The binder covers a mostly helical surface of bacteriohemerythrin from Hydrogenophaga, where small and polar side chains lie beside a hydrophobic patch, with several acidic residues around them. The binder itself is a 70-residue minibinder that meets this surface with three helices.

Target sequence: MHPTHPHLPEGMRTGDERMDSTHDGFMDLMQTLRDTPPTERLPAYDALVRHTEAHFAQEEQWMAELGLPPQNCHAGQHANVLETLHEVGKRARQGDLGLIERMLDALDEWFALHVVAMDSALADALRAHAAAQSEAARARSSVLSTLP

Starting binder: MSLEEELRRVVEELKGSSFEERGEAFLELFKSRGMDVEDPDILSFFRSQRIIAKKLGLPLPESVKKLLSQ

Predicted complex (target, then binder):
Amino acid sequence: MHPTHPHLPEGMRTGDERMDSTHDGFMDLMQTLRDTPPTERLPAYDALVRHTEAHFAQEEQWMAELGLPPQNCHAGQHANVLETLHEVGKRARQGDLGLIERMLDALDEWFALHVVAMDSALADALRAHAAAQSEAARARSSVLSTLP
Amino acid sequence: MSLEEELRRVVEELKGSSFEERGEAFLELFKSRGMDVEDPDILSFFRSQRIIAKKLGLPLPESVKKLLSQ
């Protein structure tokens, strides 16, 4: 069987191309880790951590542009997951290599729920914001075209 | 200070502490802000922690287990 990353189920696609592409990259890196012998996983694990840091930072920048909703525990989940990723990496370097596999199991289940509950809402908010900006730009253009 | 900034501060201040200690600190933060800890977003936050704790074999605070036992 050739290695394939799991395609994001239809319910996990957010509709934002940038976000969905980054999610695909996350899933690809997780599959690479599962296909890598345990004694060789640390470089691929570090690549997963770096991808995750960049992914979360991008989403948090988008949240900042939208004015950070008050009910949003989204960045808190990010921060806790990143700290856990770093701790797992530290312990794997100390010899507990099986912990990487268990972290992948945790990420599989967590990520599915996180995307459905939080990333999809962020993608919806980004679309609404973009639509509002386009409507404002069109309204300004219409006003200018009616001036003598 | 926003909730997101305070949550990041909890992680930073407790860097190197146990997963369980961070979980307790998160719950105390939500309570100290007068938030309803049965709010769906707060429950989702702790459900995500329960997933990670179970897979990694890490303890979850008793207060969090009690909250999620509904």

Every structure and binding outcome here is computed, not measured. Each trial makes a change to the reference, meaning the best design so far, and is compared with it.

Trial 1 changes Asp41 to Asn, and this variant is predicted to be a stronger binder than the starting reference. In binder helix 3, the aspartate grazes target Gln71 and Cys73, while the asparagine grazes Cys73 and Met118. Binder Glu4 also gains contact with target Asn72. A neutral amide may suit these sulfur-bearing neighbours better than a charge does. Asn41 is carried forward.

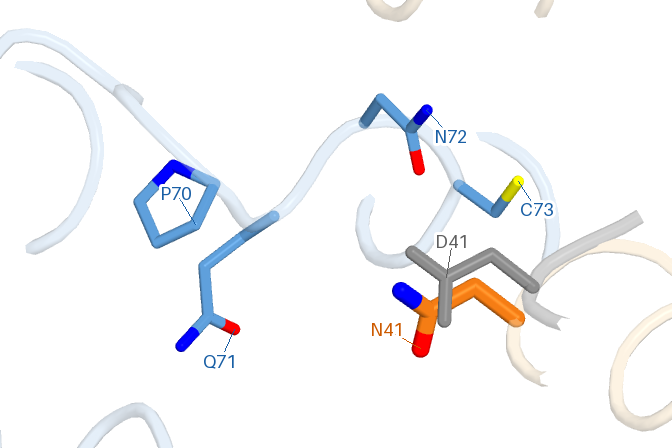
Asp41 to Asn, with the old side chain gray, the new one orange, and target Pro70, Gln71, Asn72 and Cys73 blue. Each close-up shows one of several predicted models, with close polar atoms joined by dashes; the text goes by what most predictions agree on, which may be fewer bonds.

Taken on its own, Leu56 to Tyr in trial 2 appears to strongly disfavor predicted binding. This helix 3 leucine nestles against target Val88, Arg102 and Met103. With tyrosine, the binder cannot be placed reliably, perhaps because the ring is too bulky for the space.

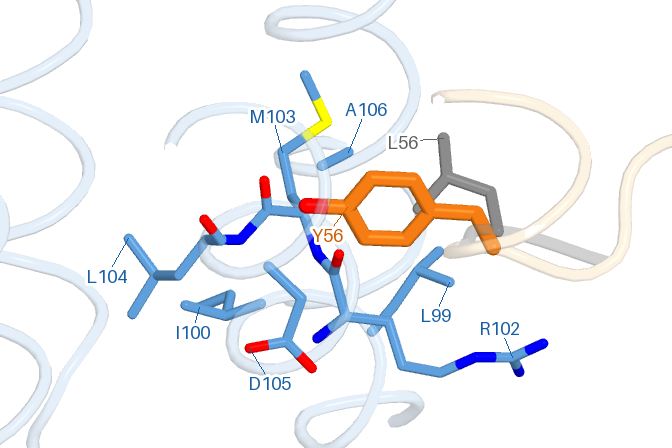
Leu56 to Tyr, overlaid on the reference pose, near target Leu99, Arg102 and Met103.

What Phe45 to Asp does in trial 3 is sharply reduce modelled binding. The ring projects from helix 3 onto target Cys73, Gly76 and Gln77, and the variant has no dependable bound structure. Glycine leaves a flat surface for a ring to cover, where a short, charged side chain probably fits poorly.

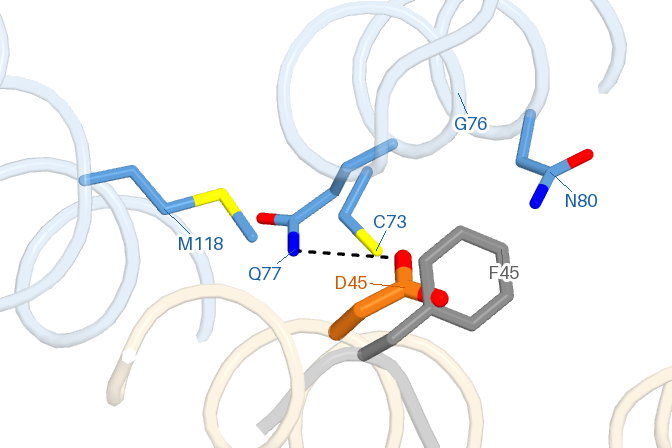
Phe45 to Asp, with target Cys73, Gly76 and Gln77.

With Leu56 to Arg in trial 4, interaction with the target is expected to be heavily disfavored. No convincing arrangement replaces the leucine's packing. Arginine would bring a long, positive side chain up to hydrophobic target Val88 and Met103 and like-charged Arg102, a plausible double penalty.

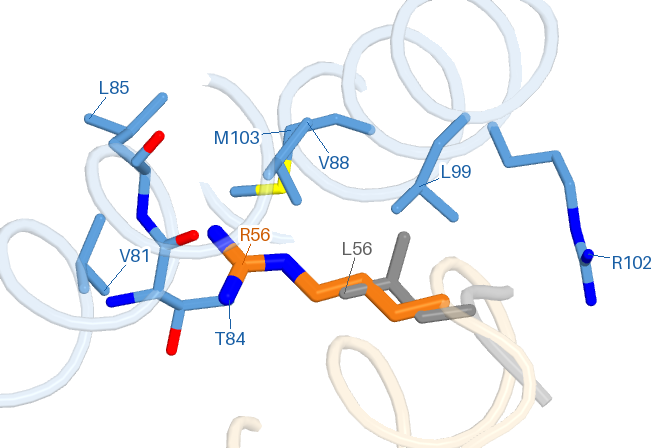
Leu56 to Arg, overlaid on the reference pose, near target Val88, Arg102 and Met103.

In trial 5, Arg22 to Leu within binder helix 2 strongly disfavors predicted binding. The arginine hydrogen-bonds to target Asn80 and Thr84, lies against Glu83 and forms a salt bridge with Glu87. Leucine can make none of those polar links, which may be why the binder's placement becomes uncertain.

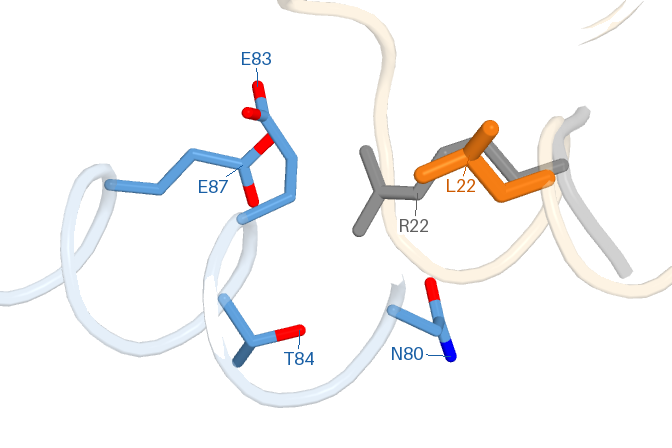
Arg22 to Leu, overlaid on the reference pose, with target Asn80, Glu83, Thr84 and Glu87.

In trial 6, Lys15 to Asn greatly lowers computed binding. This loop lysine rests against target Glu83, which asparagine scarcely reaches. Binder Asn41 gains contact with target Cys73, but binder Leu56 loses target Val88, and binder Glu4 nears the like-charged target Glu60. Losing a positive charge beside an acid probably contributes.

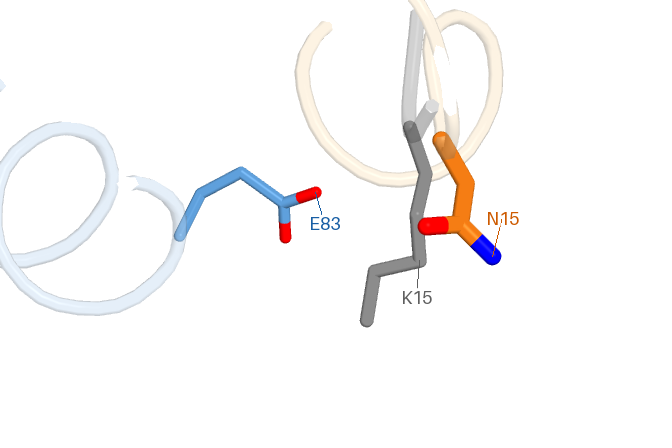
Lys15 to Asn, beside target Glu83.

The Lys55 to Gln variant of trial 7 is predicted to be a far weaker binder than the reference. Both side chains reach from helix 3 to target Asp105 and Ala106, but a salt bridge with target Glu109 becomes a hydrogen bond. A new backbone hydrogen bond with target Arg102 apparently cannot make up for the lost charge pair.

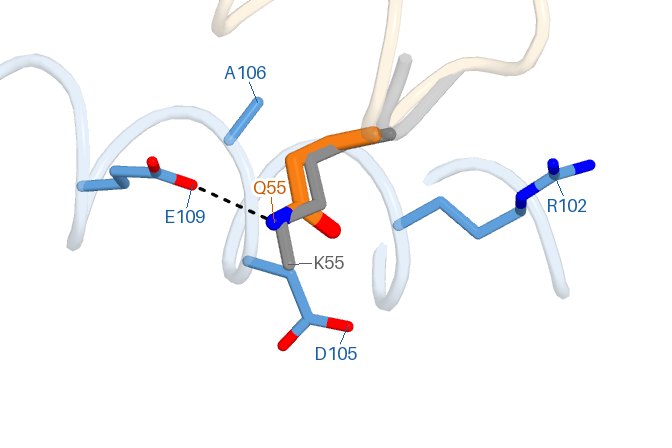
Lys55 to Gln, with target Arg102, Asp105, Ala106 and Glu109.

On its own, Ser44 to His in trial 8 appears to favor modelled binding. The helix 3 serine only skims target Gln77, Ala117 and Met118, whereas histidine settles against Leu113, Ala117 and Met118. Its ring likely covers hydrophobic surface that serine leaves open, outweighing the loss of binder Glu4's contact with target Asn72. His44 joins the reference.

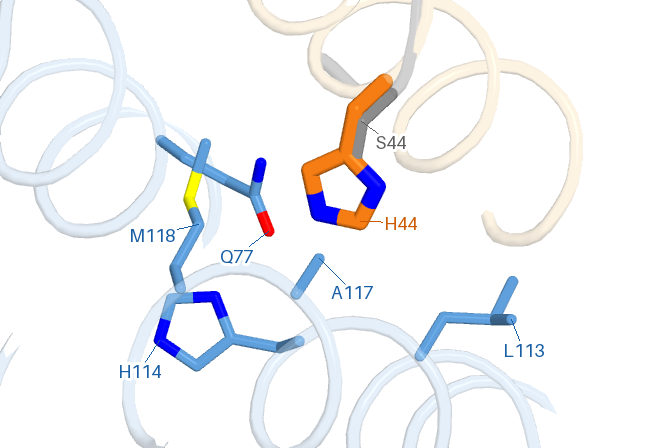
Ser44 to His, with target Gln77, Leu113, Ala117 and Met118.

What Val11 to Ala does in trial 9 is cut predicted binding steeply. The helix 1 valine contacts target Ala79, Asn80 and Glu83, while alanine just brushes Ala79. Binder Asn41 gains target Cys73, but binder Lys15 loses the salt bridge it now makes with target Glu83. Valine's branches seem to fill a gap that a methyl group cannot.

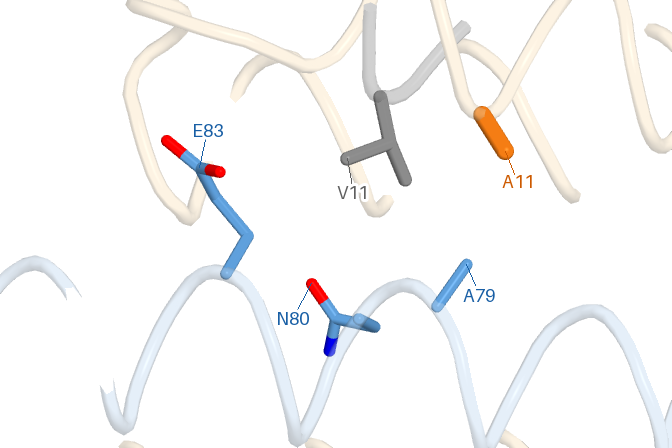
Val11 to Ala, with target Ala79, Asn80 and Glu83.

With Gln49 to Asn in trial 10, interaction with the target is expected to be favored. The helix 3 glutamine hardly engages target Asn80, but asparagine hydrogen-bonds to it, and binder Glu4 regains target Asn72. The shorter side chain presumably positions the same amide better. Asn49 is kept.

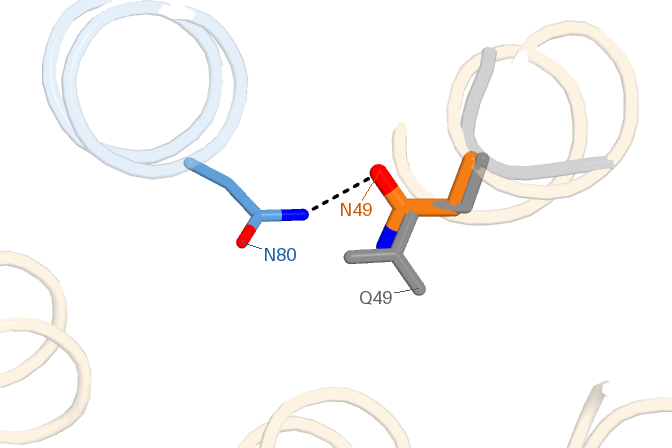
Gln49 to Asn, beside target Asn80.

In trial 11, Arg22 to Tyr within helix 2 heavily disfavors computed binding, and no trustworthy complex emerges. Tyrosine can hydrogen-bond, but it has no charge to pair with target Glu87 and probably cannot span target Asn80 and Thr84 as arginine does.

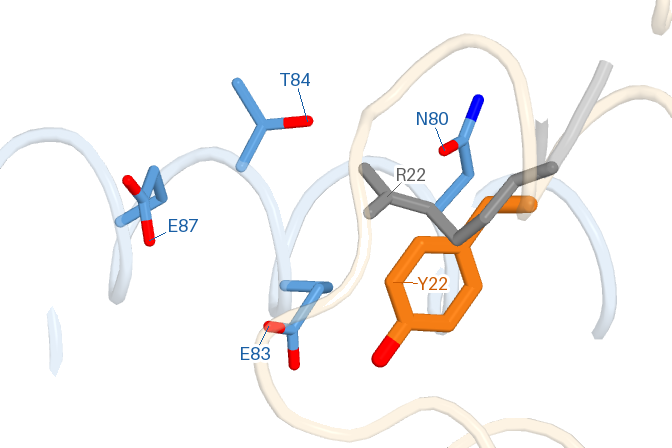
Arg22 to Tyr, with target Asn80, Glu83, Thr84 and Glu87.

In trial 12, Met35 to Gln keeps predicted binding about steady. The loop methionine leans on target Gln71, and glutamine makes only glancing contact, suggesting that this packing contributes little. The reference retains Met35.

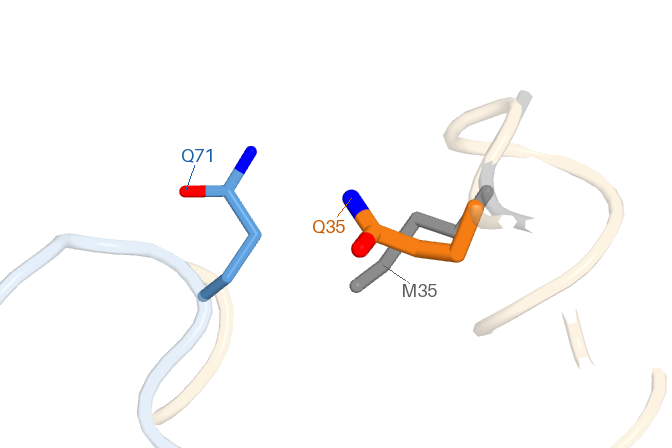
Met35 to Gln, beside target Gln71.

The Lys15 to Gln variant of trial 13 is modelled as a weaker binder than the reference. The salt bridge to target Glu83 fades to a slight contact, and binder Val11 loses target Asn80. The drop is milder than with asparagine, though against a different reference, and both results point to the value of the charge.

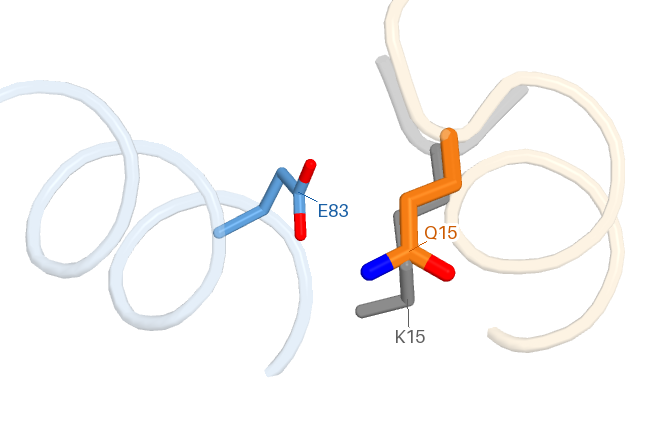
Lys15 to Gln, beside target Glu83.

Retested on the current reference in trial 14, Arg22 to Leu again appears to strongly disfavor predicted binding. Without arginine's links to target Asn80, Thr84 and Glu87, the binding mode is unresolved. Binder His44 and Asn49, added since the earlier test, do not compensate.

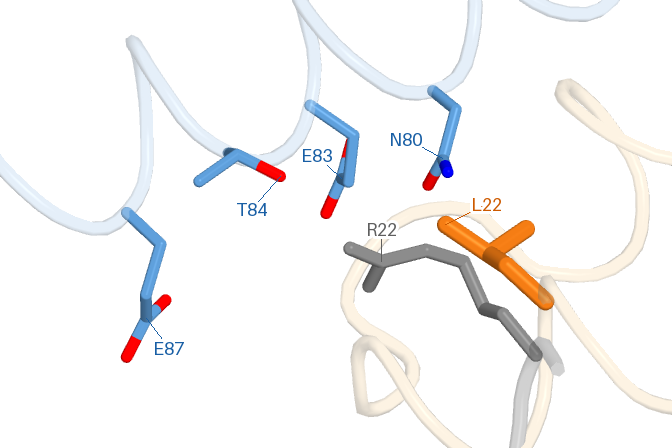
Arg22 to Leu, with target Asn80, Glu83, Thr84 and Glu87.

What Phe45 to Lys does in trial 15 is greatly reduce expected binding. Without the ring over target Cys73, Gly76 and Gln77, the binder's position is again in doubt. Since both charges fare badly here, the site likely needs a broad nonpolar face.

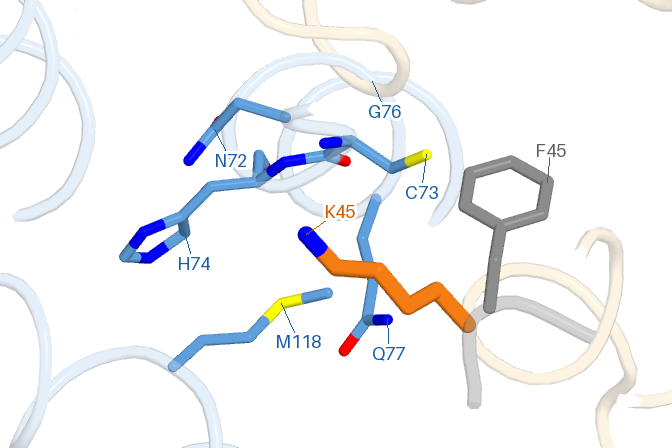
Phe45 to Lys, overlaid on the reference pose, near target Cys73, Gly76 and Gln77.

With Asp39 to Arg in trial 16, interaction is predicted to be strongly disfavored. Neither loop residue holds a lasting contact with the target. Binder Glu4 nears target Glu60, binder Val11 loses target Asn80, and binder Ser48 gains packing against target Gln77. These indirect shifts do not clearly explain so large a drop.

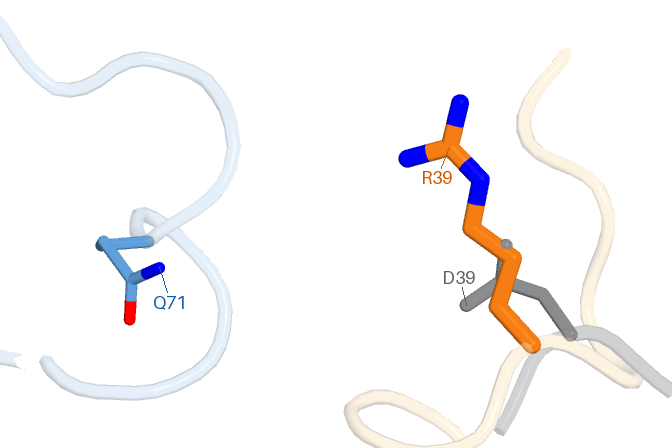
Asp39 to Arg, with target Gln71.

In trial 17, Val11 to Phe within helix 1 severely disfavors modelled binding. The ring keeps target Ala79 but trades Asn80 and Glu83 for Gln71 and Gly76. Binder Leu7 replaces binder Leu3 against target Gln71, and binder Glu4 loses target Asn72 and Ala75. Together with the alanine result, this suggests a space that suits a medium-sized side chain.

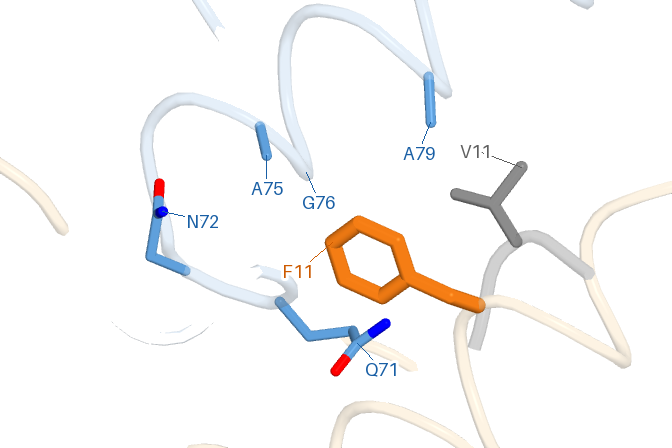
Val11 to Phe, with the reference overlaid on the new pose, near target Gln71, Gly76 and Ala79.

In trial 18, Leu3 to Asn sharply lowers predicted binding. The helix 1 leucine sits against target Gln71, which asparagine only grazes. Binder Glu4 loses target Asn72 and Ala75, and target Cys73 exchanges binder Leu7 for binder Asn41 and Ile42. The leucine may help seat the start of this helix.

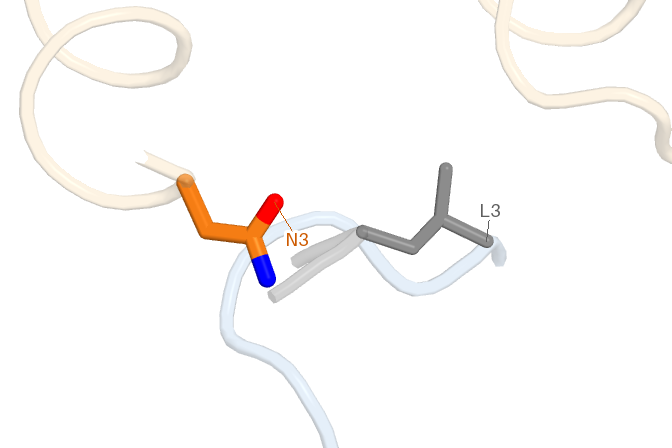
Leu3 to Asn, with the reference overlaid on the new pose.

The Gly57 to Ile variant of trial 19 is predicted to bind far more weakly than the reference. Neither loop residue consistently meets the target, yet the binder shifts, its Leu3 losing target Gln71 and its Glu4 losing target Asn72 and Ala75. Glycine may allow a turn after helix 3 that branched isoleucine resists, though the contacts cannot establish this.

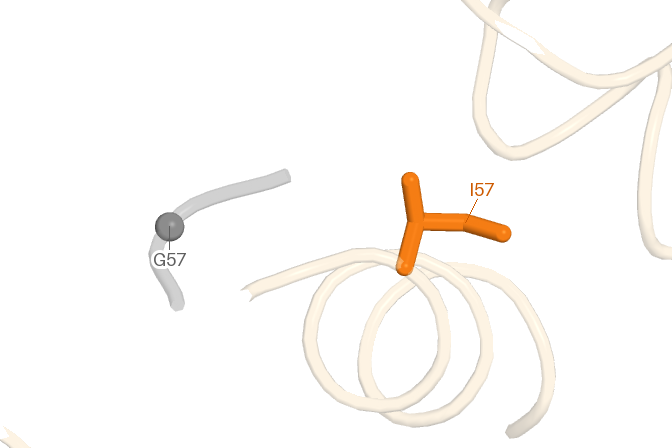
Gly57 to Ile, with the reference overlaid on the new pose.

The best design overall comes from trial 10 and carries Asp41 to Asn, Ser44 to His and Gln49 to Asn. It is predicted to bind far better than the start, with a confidently modelled interface.

Final binder: MSLEEELRRVVEELKGSSFEERGEAFLELFKSRGMDVEDPNILHFFRSNRIIAKKLGLPLPESVKKLLSQ

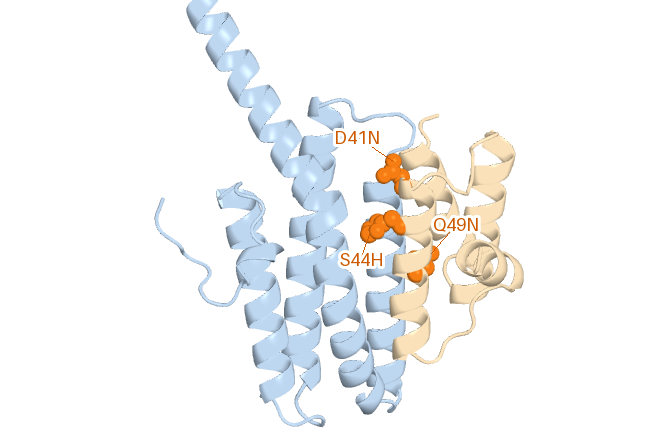
The whole final complex, with the target pale blue, the binder pale orange, and side chains that differ from the start as orange spheres.

The predictions favor a binder that meets this target's acids with long, positive side chains: Lys15 for target Glu83, Lys55 for target Glu109, and Arg22 for target Glu87 and nearby Asn80 and Thr84. They also favor well-fitted nonpolar groups, with Phe45 over target Gly76, Leu56 against target Val88 and Met103, Val11 by target Ala79, and Leu3 by target Gln71. Along binder helix 3, they prefer a neutral amide at 41, a histidine ring at 44 and a short hydrogen-bonding amide at 49. They argue against neutralizing the salt bridges, putting charge at binder positions 45 or 56, enlarging 56, resizing 11 or making 3 polar. They also support keeping binder Asp39 and Gly57, since even loop changes without direct contact can be costly.